The target was a Fur family transcriptional regulator from Streptomycetaceae, with the sequence: MIQRLRDVGLRVTGPRLEVLRVLSSGEHLDVEAITNAARDRLGTLTSQAVYDMLRHFLDTGLVTKFDRPGWPAVFEIGDTPHQHALCVTCGQVVNISVTPEEIPRKRLRGWNLDSVEITFKGDCPDCR

The starting binder was a nanobody (VHH) of 112 residues: EVQLVESGGGLVQAGGSLRLSCVASGITLSGRALAWYRQPPGNERDWVATIFRDREYYADSVKGRFTVSRDNAKNTLYLQMNSLEPEDTATYYCWDIRNEIWGQGTLVTVSS

The two are predicted to dock like this:
Amino acid sequence: MIQRLRDVGLRVTGPRLEVLRVLSSGEHLDVEAITNAARDRLGTLTSQAVYDMLRHFLDTGLVTKFDRPGWPAVFEIGDTPHQHALCVTCGQVVNISVTPEEIPRKRLRGWNLDSVEITFKGDCPDCR
Amino acid sequence: EVQLVESGGGLVQAGGSLRLSCVASGITLSGRALAWYRQPPGNERDWVATIFRDREYYADSVKGRFTVSRDNAKNTLYLQMNSLEPEDTATYYCWDIRNEIWGQGTLVTVSS
């Protein structure tokens, strides 16, 4: 994590390392969950401070944001492209691997298409 | 036929309070994640609050002023709005997240 901050030109601080550590579990977390988890080690941390750090991480690509209609946005480490499964009952988000052959290829006249995002929607095991 | 019907909107002065209701028919709200959205005049719909089981989620702009709740026996979702500001002026909608069903909306106007 230290080198990743340096590579994008961000100052290495204890709070930044802790937020990145919390997100490194591979979970998708909203700002409140990140703040609560980081407080366990830091003692004090405001949600505003976490939001400000996440903005810098988003700008540099260290973190990505996933919007869920009807739920707070969640954040994850922005290292490997992947798709998501969303539980329409509880809002849980998990990563789902999709091979290149499984991704639809489309042409749109005049466009340069760079990426595709796929969200699978259904019920998680706890909500079935 | 599934329907969500909002009520309780009206004209209120800044600093005032309103309680919105959303009555469901054709579905049972128990066990569902339910949301309130609002659409300010000339703008897109914005998420306001969500309730699921014993958890409540709020947009930053309404935290501490708005409270979402429900009464499963009455199949009704509520939004208690306190300390209203002119920026809260909007049509308020309830939304069943799983089925993507919207109500017709209820207008809230907050005068300065």

Residues are numbered sequentially along each chain, without an antibody numbering scheme. All structures and binding effects described here were computed, and none was measured.

The site centered on a target loop, P69 to P72. Target G70, having no side chain, left its backbone accessible to hydrogen bonds from binder Y37, W47 and T50. The indole of target W71 lay against binder A33, W47, T50, F52, Y57 and I97. On either side, binder W95 covered target P69, while binder W47 and Y57 met target P72. In a neighboring patch, binder F52 reached target T89 and C90, and binder R98 touched target V88, hydrogen-bonded to T89 and formed a salt bridge with D123. Each variant was made from, and compared with, the working design, meaning the best one so far.

The first variant combined T50S in CDR2 with I97V in CDR3 and was far inferior by the score. T50 had bonded to the backbone of target G70, and both residues had rested against target W71. Each substitution removed only a methyl group, yet the binder could no longer be placed reliably. This suggested a closely fitted surface, although neither change was tested alone.

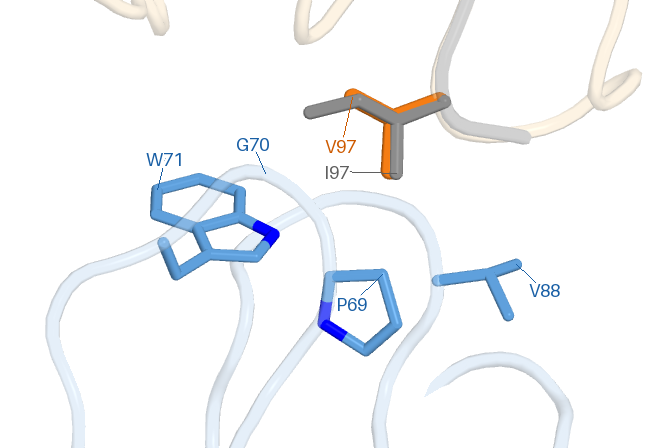
I97V overlaid on the earlier pose, with the old side chain in gray, the new one in orange, and target P69, G70, W71 and V88 in blue. Each close-up shows one of several predicted models, with close polar atoms joined by dashes; the description keeps to bonds found in a majority of the models.

A33I with Y57V was predicted to impair binding severely. A33 in CDR1 had touched target W71, and Y57 in CDR2 had spanned W71 and P72. No dependable complex emerged. Isoleucine may have crowded the indole, or valine may have been too short to replace the tyrosine ring.

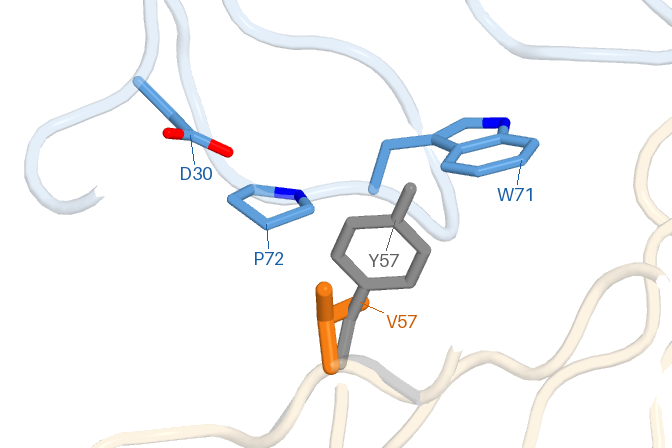
Y57V superimposed on the earlier pose, near target D30, W71 and P72.

The pair R53P and R98E was strongly disfavored by the calculation. R53 had made no stable target contact, whereas R98 had paired with target D123. The variant's position was uncertain, but glutamate would be expected to repel that aspartate, and proline might also have distorted CDR2.

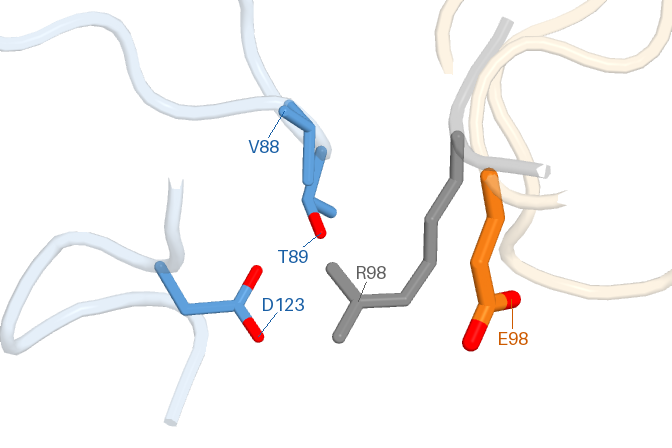
R98E laid onto the earlier pose beside target V88, T89 and D123.

Y57F and I97F together were predicted to be highly damaging, and gave no well-defined binding mode. The first kept the ring that had lain on target W71 and P72, removing only its hydroxyl. The second put a larger, rigid group where isoleucine had fitted against target G70 and W71, making crowding at binder position 97 a plausible cause.

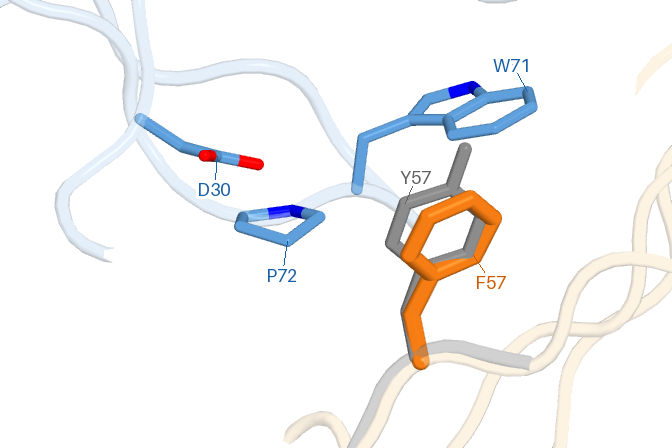
Y57F in the frame of the earlier pose, with target D30, W71 and P72.

A variant carrying G31D and T50W was much inferior by the score. G31 had only grazed target T89, but T50 had hydrogen-bonded to target G70. Tryptophan lacks threonine's hydroxyl and needs far more room, which could explain why no convincing arrangement was found.

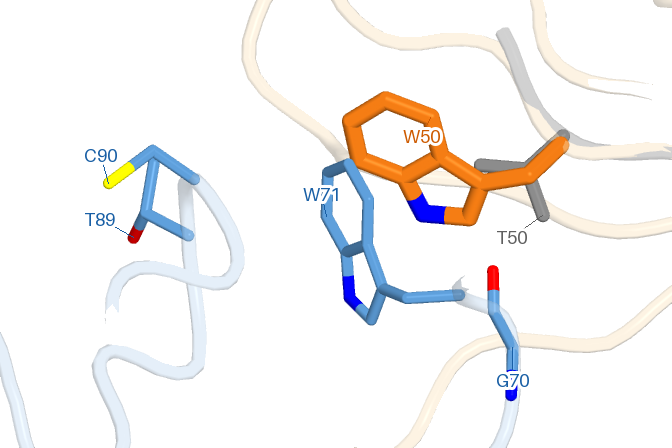
T50W overlaid on the earlier pose among target G70, W71, T89 and C90.

The calculation also heavily disfavored A33Y with F52T. Both original residues had touched target W71, with F52 extending to T89 and C90. In effect, an aromatic ring moved from CDR2 to CDR1. The resulting complex was poorly defined, suggesting that bulk was not interchangeable between these positions.

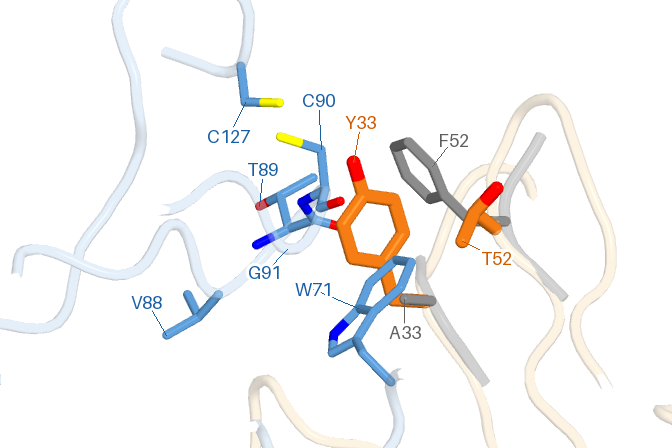
A33Y and F52T superimposed on the earlier pose, near target W71, T89 and C90.

R98K with N99D, both in CDR3, was predicted to improve binding. Lysine preserved the contact with target V88 and the salt bridge to D123, but lacked arginine's hydrogen bond to T89. Binder position 99 had no lasting target contact before or after. The contacts therefore did not explain the gain, though they suggested that the T89 bond was dispensable. Both substitutions entered the working design.

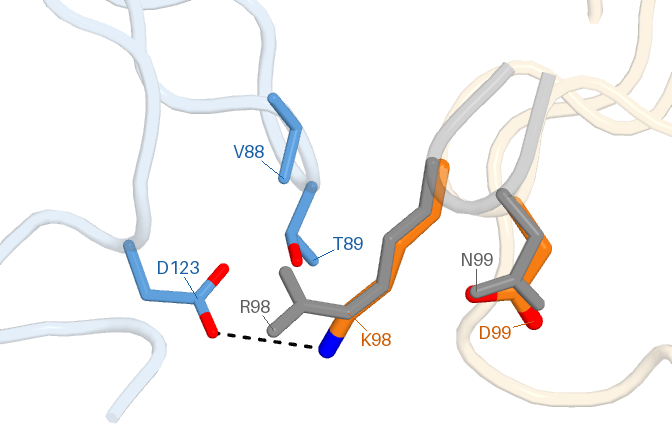
R98K and N99D with target V88, T89 and D123.

On this background, F52R with I97N was predicted to be very damaging. Both positions had presented hydrocarbon surfaces to target W71, and their replacements were charged or polar. The binder found no clear placement, perhaps because these groups were costly to withdraw from water.

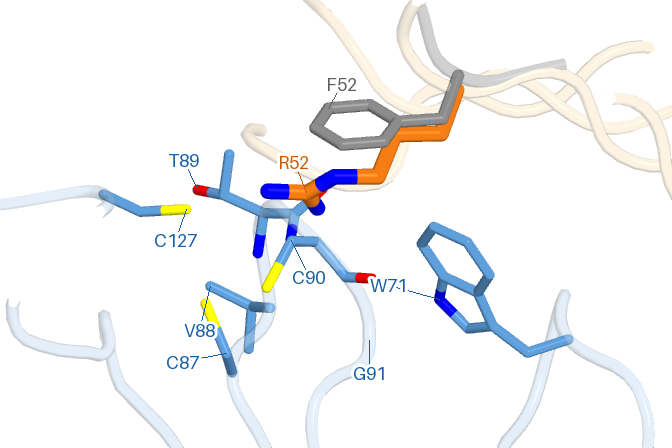
F52R laid onto the earlier pose, with target residues including W71, T89 and C90.

G31S with I97F was far inferior by the score, and its geometry was too uncertain to assign contacts. G31 had been marginal to the interface, while I97 had sat directly on target G70 and W71. The phenylalanine was thus the likelier cause, although a need for glycine's flexibility could not be excluded.

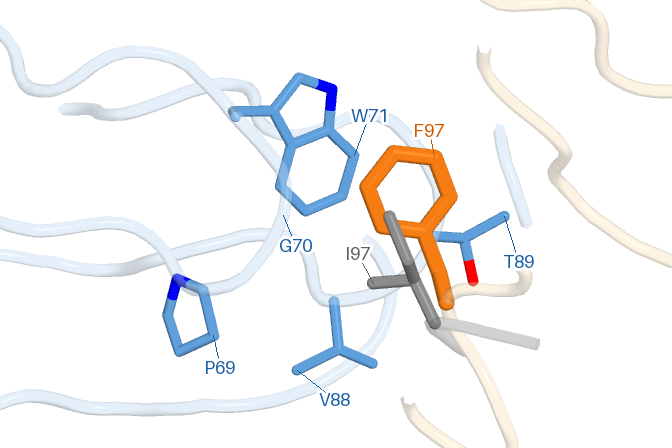
I97F beside target P69, G70, W71, V88 and T89.

Introducing A33M and Y57W was predicted to weaken binding greatly. Each enlarged a side chain already in contact with target W71, and no trustworthy pose resulted. Added hydrophobic surface helps only where there is room for it, and at least one of these positions may have had none.

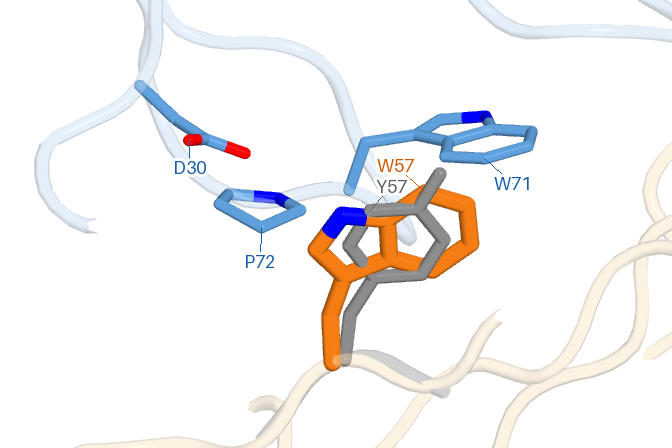
Y57W overlaid on the earlier pose against target D30, W71 and P72.

F52I with I97F was strongly disfavored by the calculation. Both positions stayed nonpolar, yet their former packing on target W71 gave way to an unresolved interface. I97F had now fared badly with different partners, suggesting that shape mattered there as well as hydrophobicity.

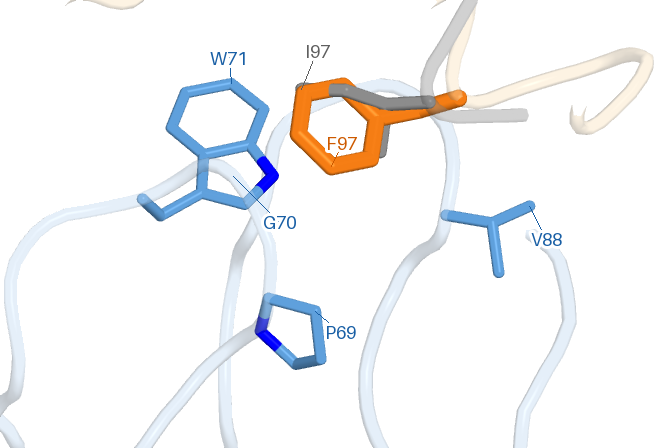
I97F superimposed on the earlier pose, with target P69, G70, W71 and V88.

Y57S, accompanied by the reversion K98R, was predicted to be severely damaging and left the binder's orientation in doubt. Arginine had reached target D123 in the starting design, just as lysine did afterward. Suspicion therefore fell mainly on serine, which could hardly replace an aromatic ring over target W71 and P72.

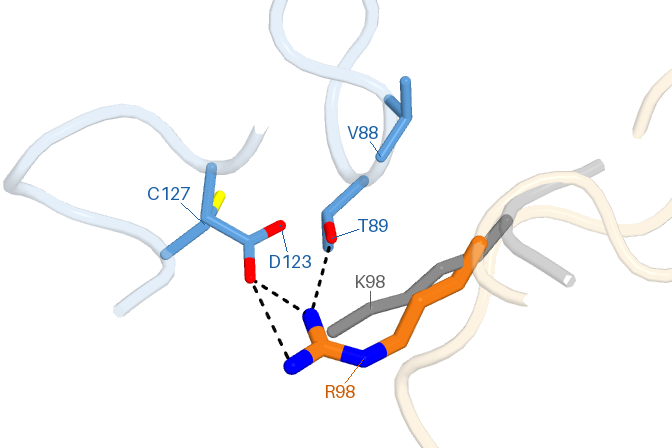
K98R near target V88, T89, D123 and C127.

The combination of F52R and E100D was markedly inferior by the score. F52 had lain against target W71, T89 and C90, whereas E100 had merely brushed target K121. No reliable complex was obtained. Arginine's charge or length may have suited the former phenylalanine site poorly, but its effect was not isolated.

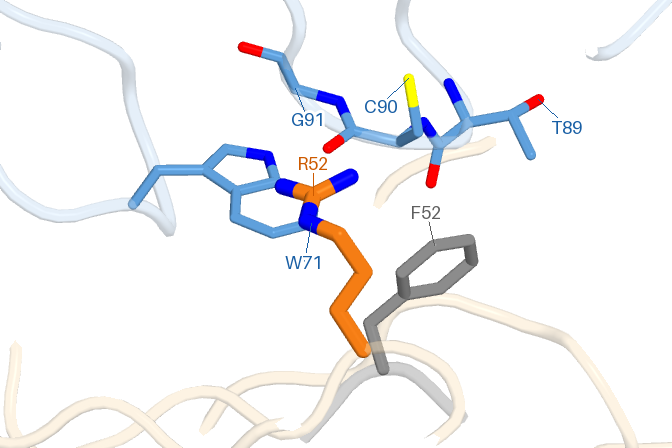
F52R in the frame of the earlier pose, beside target W71, T89, C90 and G91.

T50Y with Y57F was predicted to impair binding greatly, and the binder did not settle into a definite position. Phenylalanine could in principle still have covered target W71 and P72. Tyrosine, however, carries its hydroxyl much farther out than threonine does, and probably could not reproduce the bond from T50 to target G70.

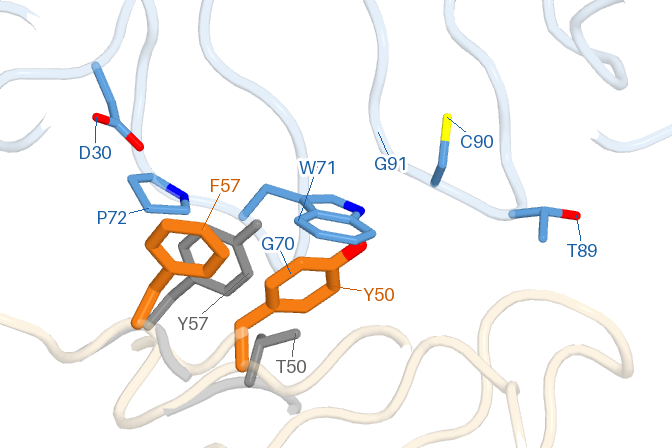
Y57F and T50Y overlaid on the earlier pose, around target G70, W71, P72 and T89.

Y57G with I97E was heavily disfavored by the calculation. Glycine removed the side chain that had covered target W71 and P72, and glutamate brought a charge to a nonpolar contact with G70 and W71. Either could have accounted for the lack of a credible pose.

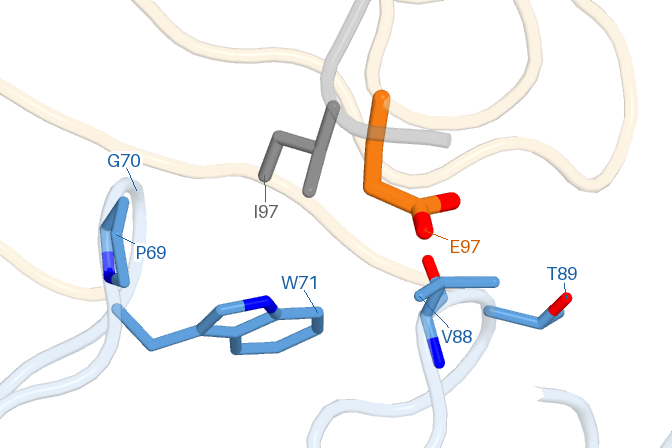
I97E laid onto the earlier pose near target P69, G70, W71 and V88.

W95D and I97F were together predicted to be highly damaging. W95 had offered a broad aromatic surface to target P69 and G70, a common way of recognizing proline that aspartate cannot imitate. New contacts could not be established, and the presence of I97F left the separate cost of losing tryptophan unknown.

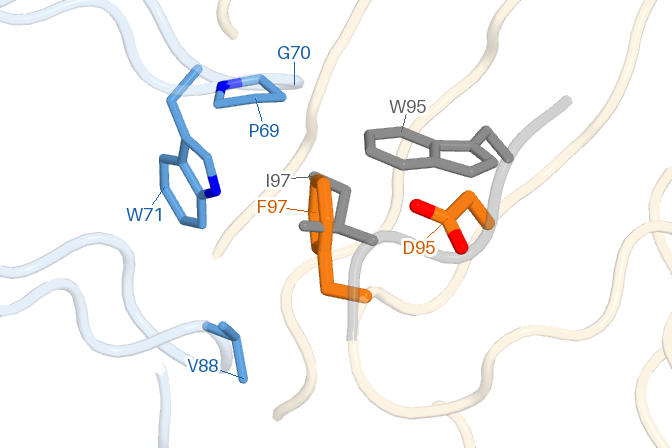
I97F and W95D with target P69, G70, W71 and V88.

G31I with I97T was far inferior by the score. Here the new contacts could be read: I31 only skimmed target T89, as glycine had, while T97 gave up the packing on target G70 and W71 and hydrogen-bonded to the backbone of V88. The new bond apparently did not repay the lost packing, though isoleucine may also have strained CDR1.

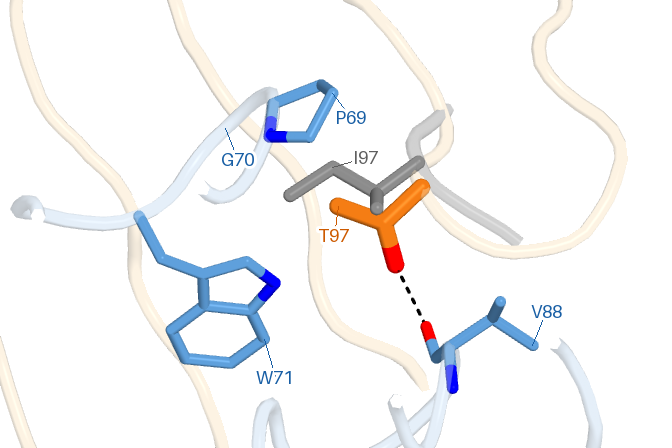
I97T beside target P69, G70, W71 and V88.

F52A with E56L, both in CDR2, was predicted to be advantageous. Alanine still touched target W71 but no longer reached T89 or C90. Other binder residues took over: A33 met target T89, and R53 lay against target C90 and C127. Binder Y37 lost its packing on target G70 while keeping its hydrogen bond, and position 56 made no persistent target contact in either form. Removing the ring may have let its neighbors approach the target, although an indirect contribution from leucine remained possible. Both substitutions were carried into the working design.

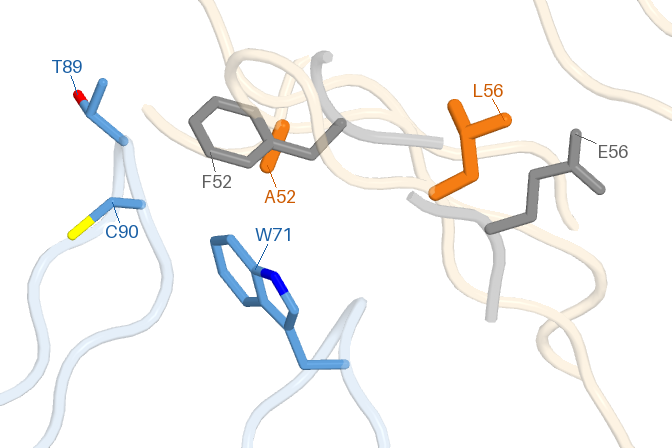
F52A and E56L with target W71, T89 and C90.

R53W with Y57F was disfavored by the calculation. Tryptophan kept the packing on target C90 and C127 and added T89, but lost arginine's hydrogen bond to the backbone of target D126. F57 still covered target W71 and P72, while binder A52 lost contact with W71. The lost interactions may have outweighed the added surface, and a role for the tyrosine hydroxyl could not be ruled out.

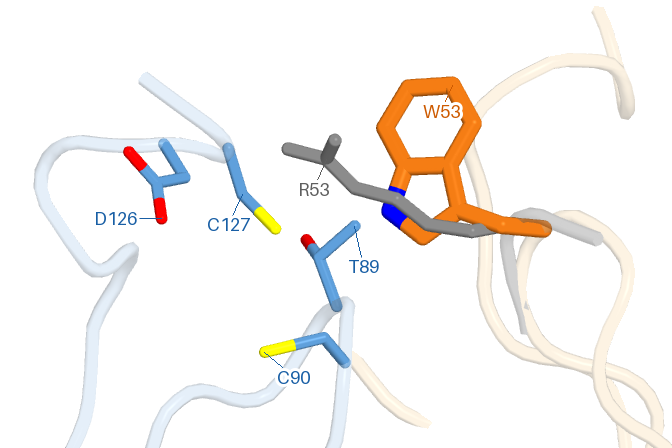
R53W among target T89, C90, D126 and C127.

The best design overall carried F52A, E56L, R98K and N99D: EVQLVESGGGLVQAGGSLRLSCVASGITLSGRALAWYRQPPGNERDWVATIARDRLYYADSVKGRFTVSRDNAKNTLYLQMNSLEPEDTATYYCWDIKDEIWGQGTLVTVSS

It was far superior to the starting design by the score, and its interface was predicted with moderate confidence. That model also included a hydrogen bond from binder framework residue D60 to Y51 in a target helix.

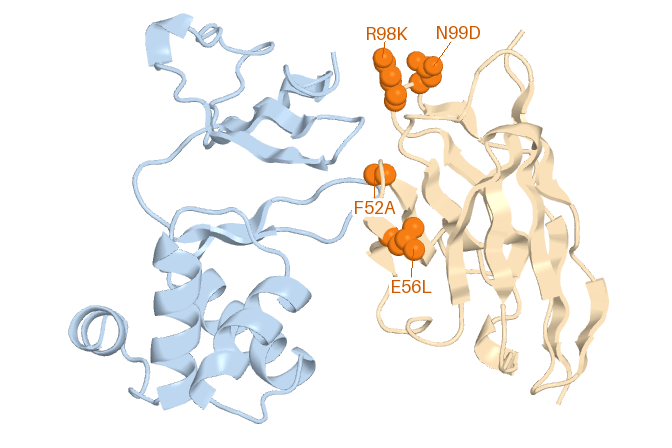
The final complex, with the target in pale blue, the binder in pale orange, and side chains that differ from the start as orange spheres.

The predictions favored a binder fitted closely around the target's P69 to P72 loop. Binder Y37, W47 and a compact T50 supplied hydrogen bonds to the backbone of target G70, and aromatic W95, W47 and Y57 covered the flanking prolines. Target W71 was best accommodated by small side chains at binder positions 33 and 52 and aliphatic isoleucine at 97. In the neighboring patch, the favored design used lysine at binder 98 to pair with target D123, and arginine at 53 to lie along target C90 and C127 while bonding to the D126 backbone.

Because substitutions came in pairs, these individual preferences remained inferences. With that limit, the predictions argued against added bulk at binder positions 33 and 50, aromatic or polar replacements at 97, replacement of Y57 or W95, arginine at 52, and a negative charge at 98. They favored preserving the close fit around the loop and making room in CDR2 beside target T89 and C90.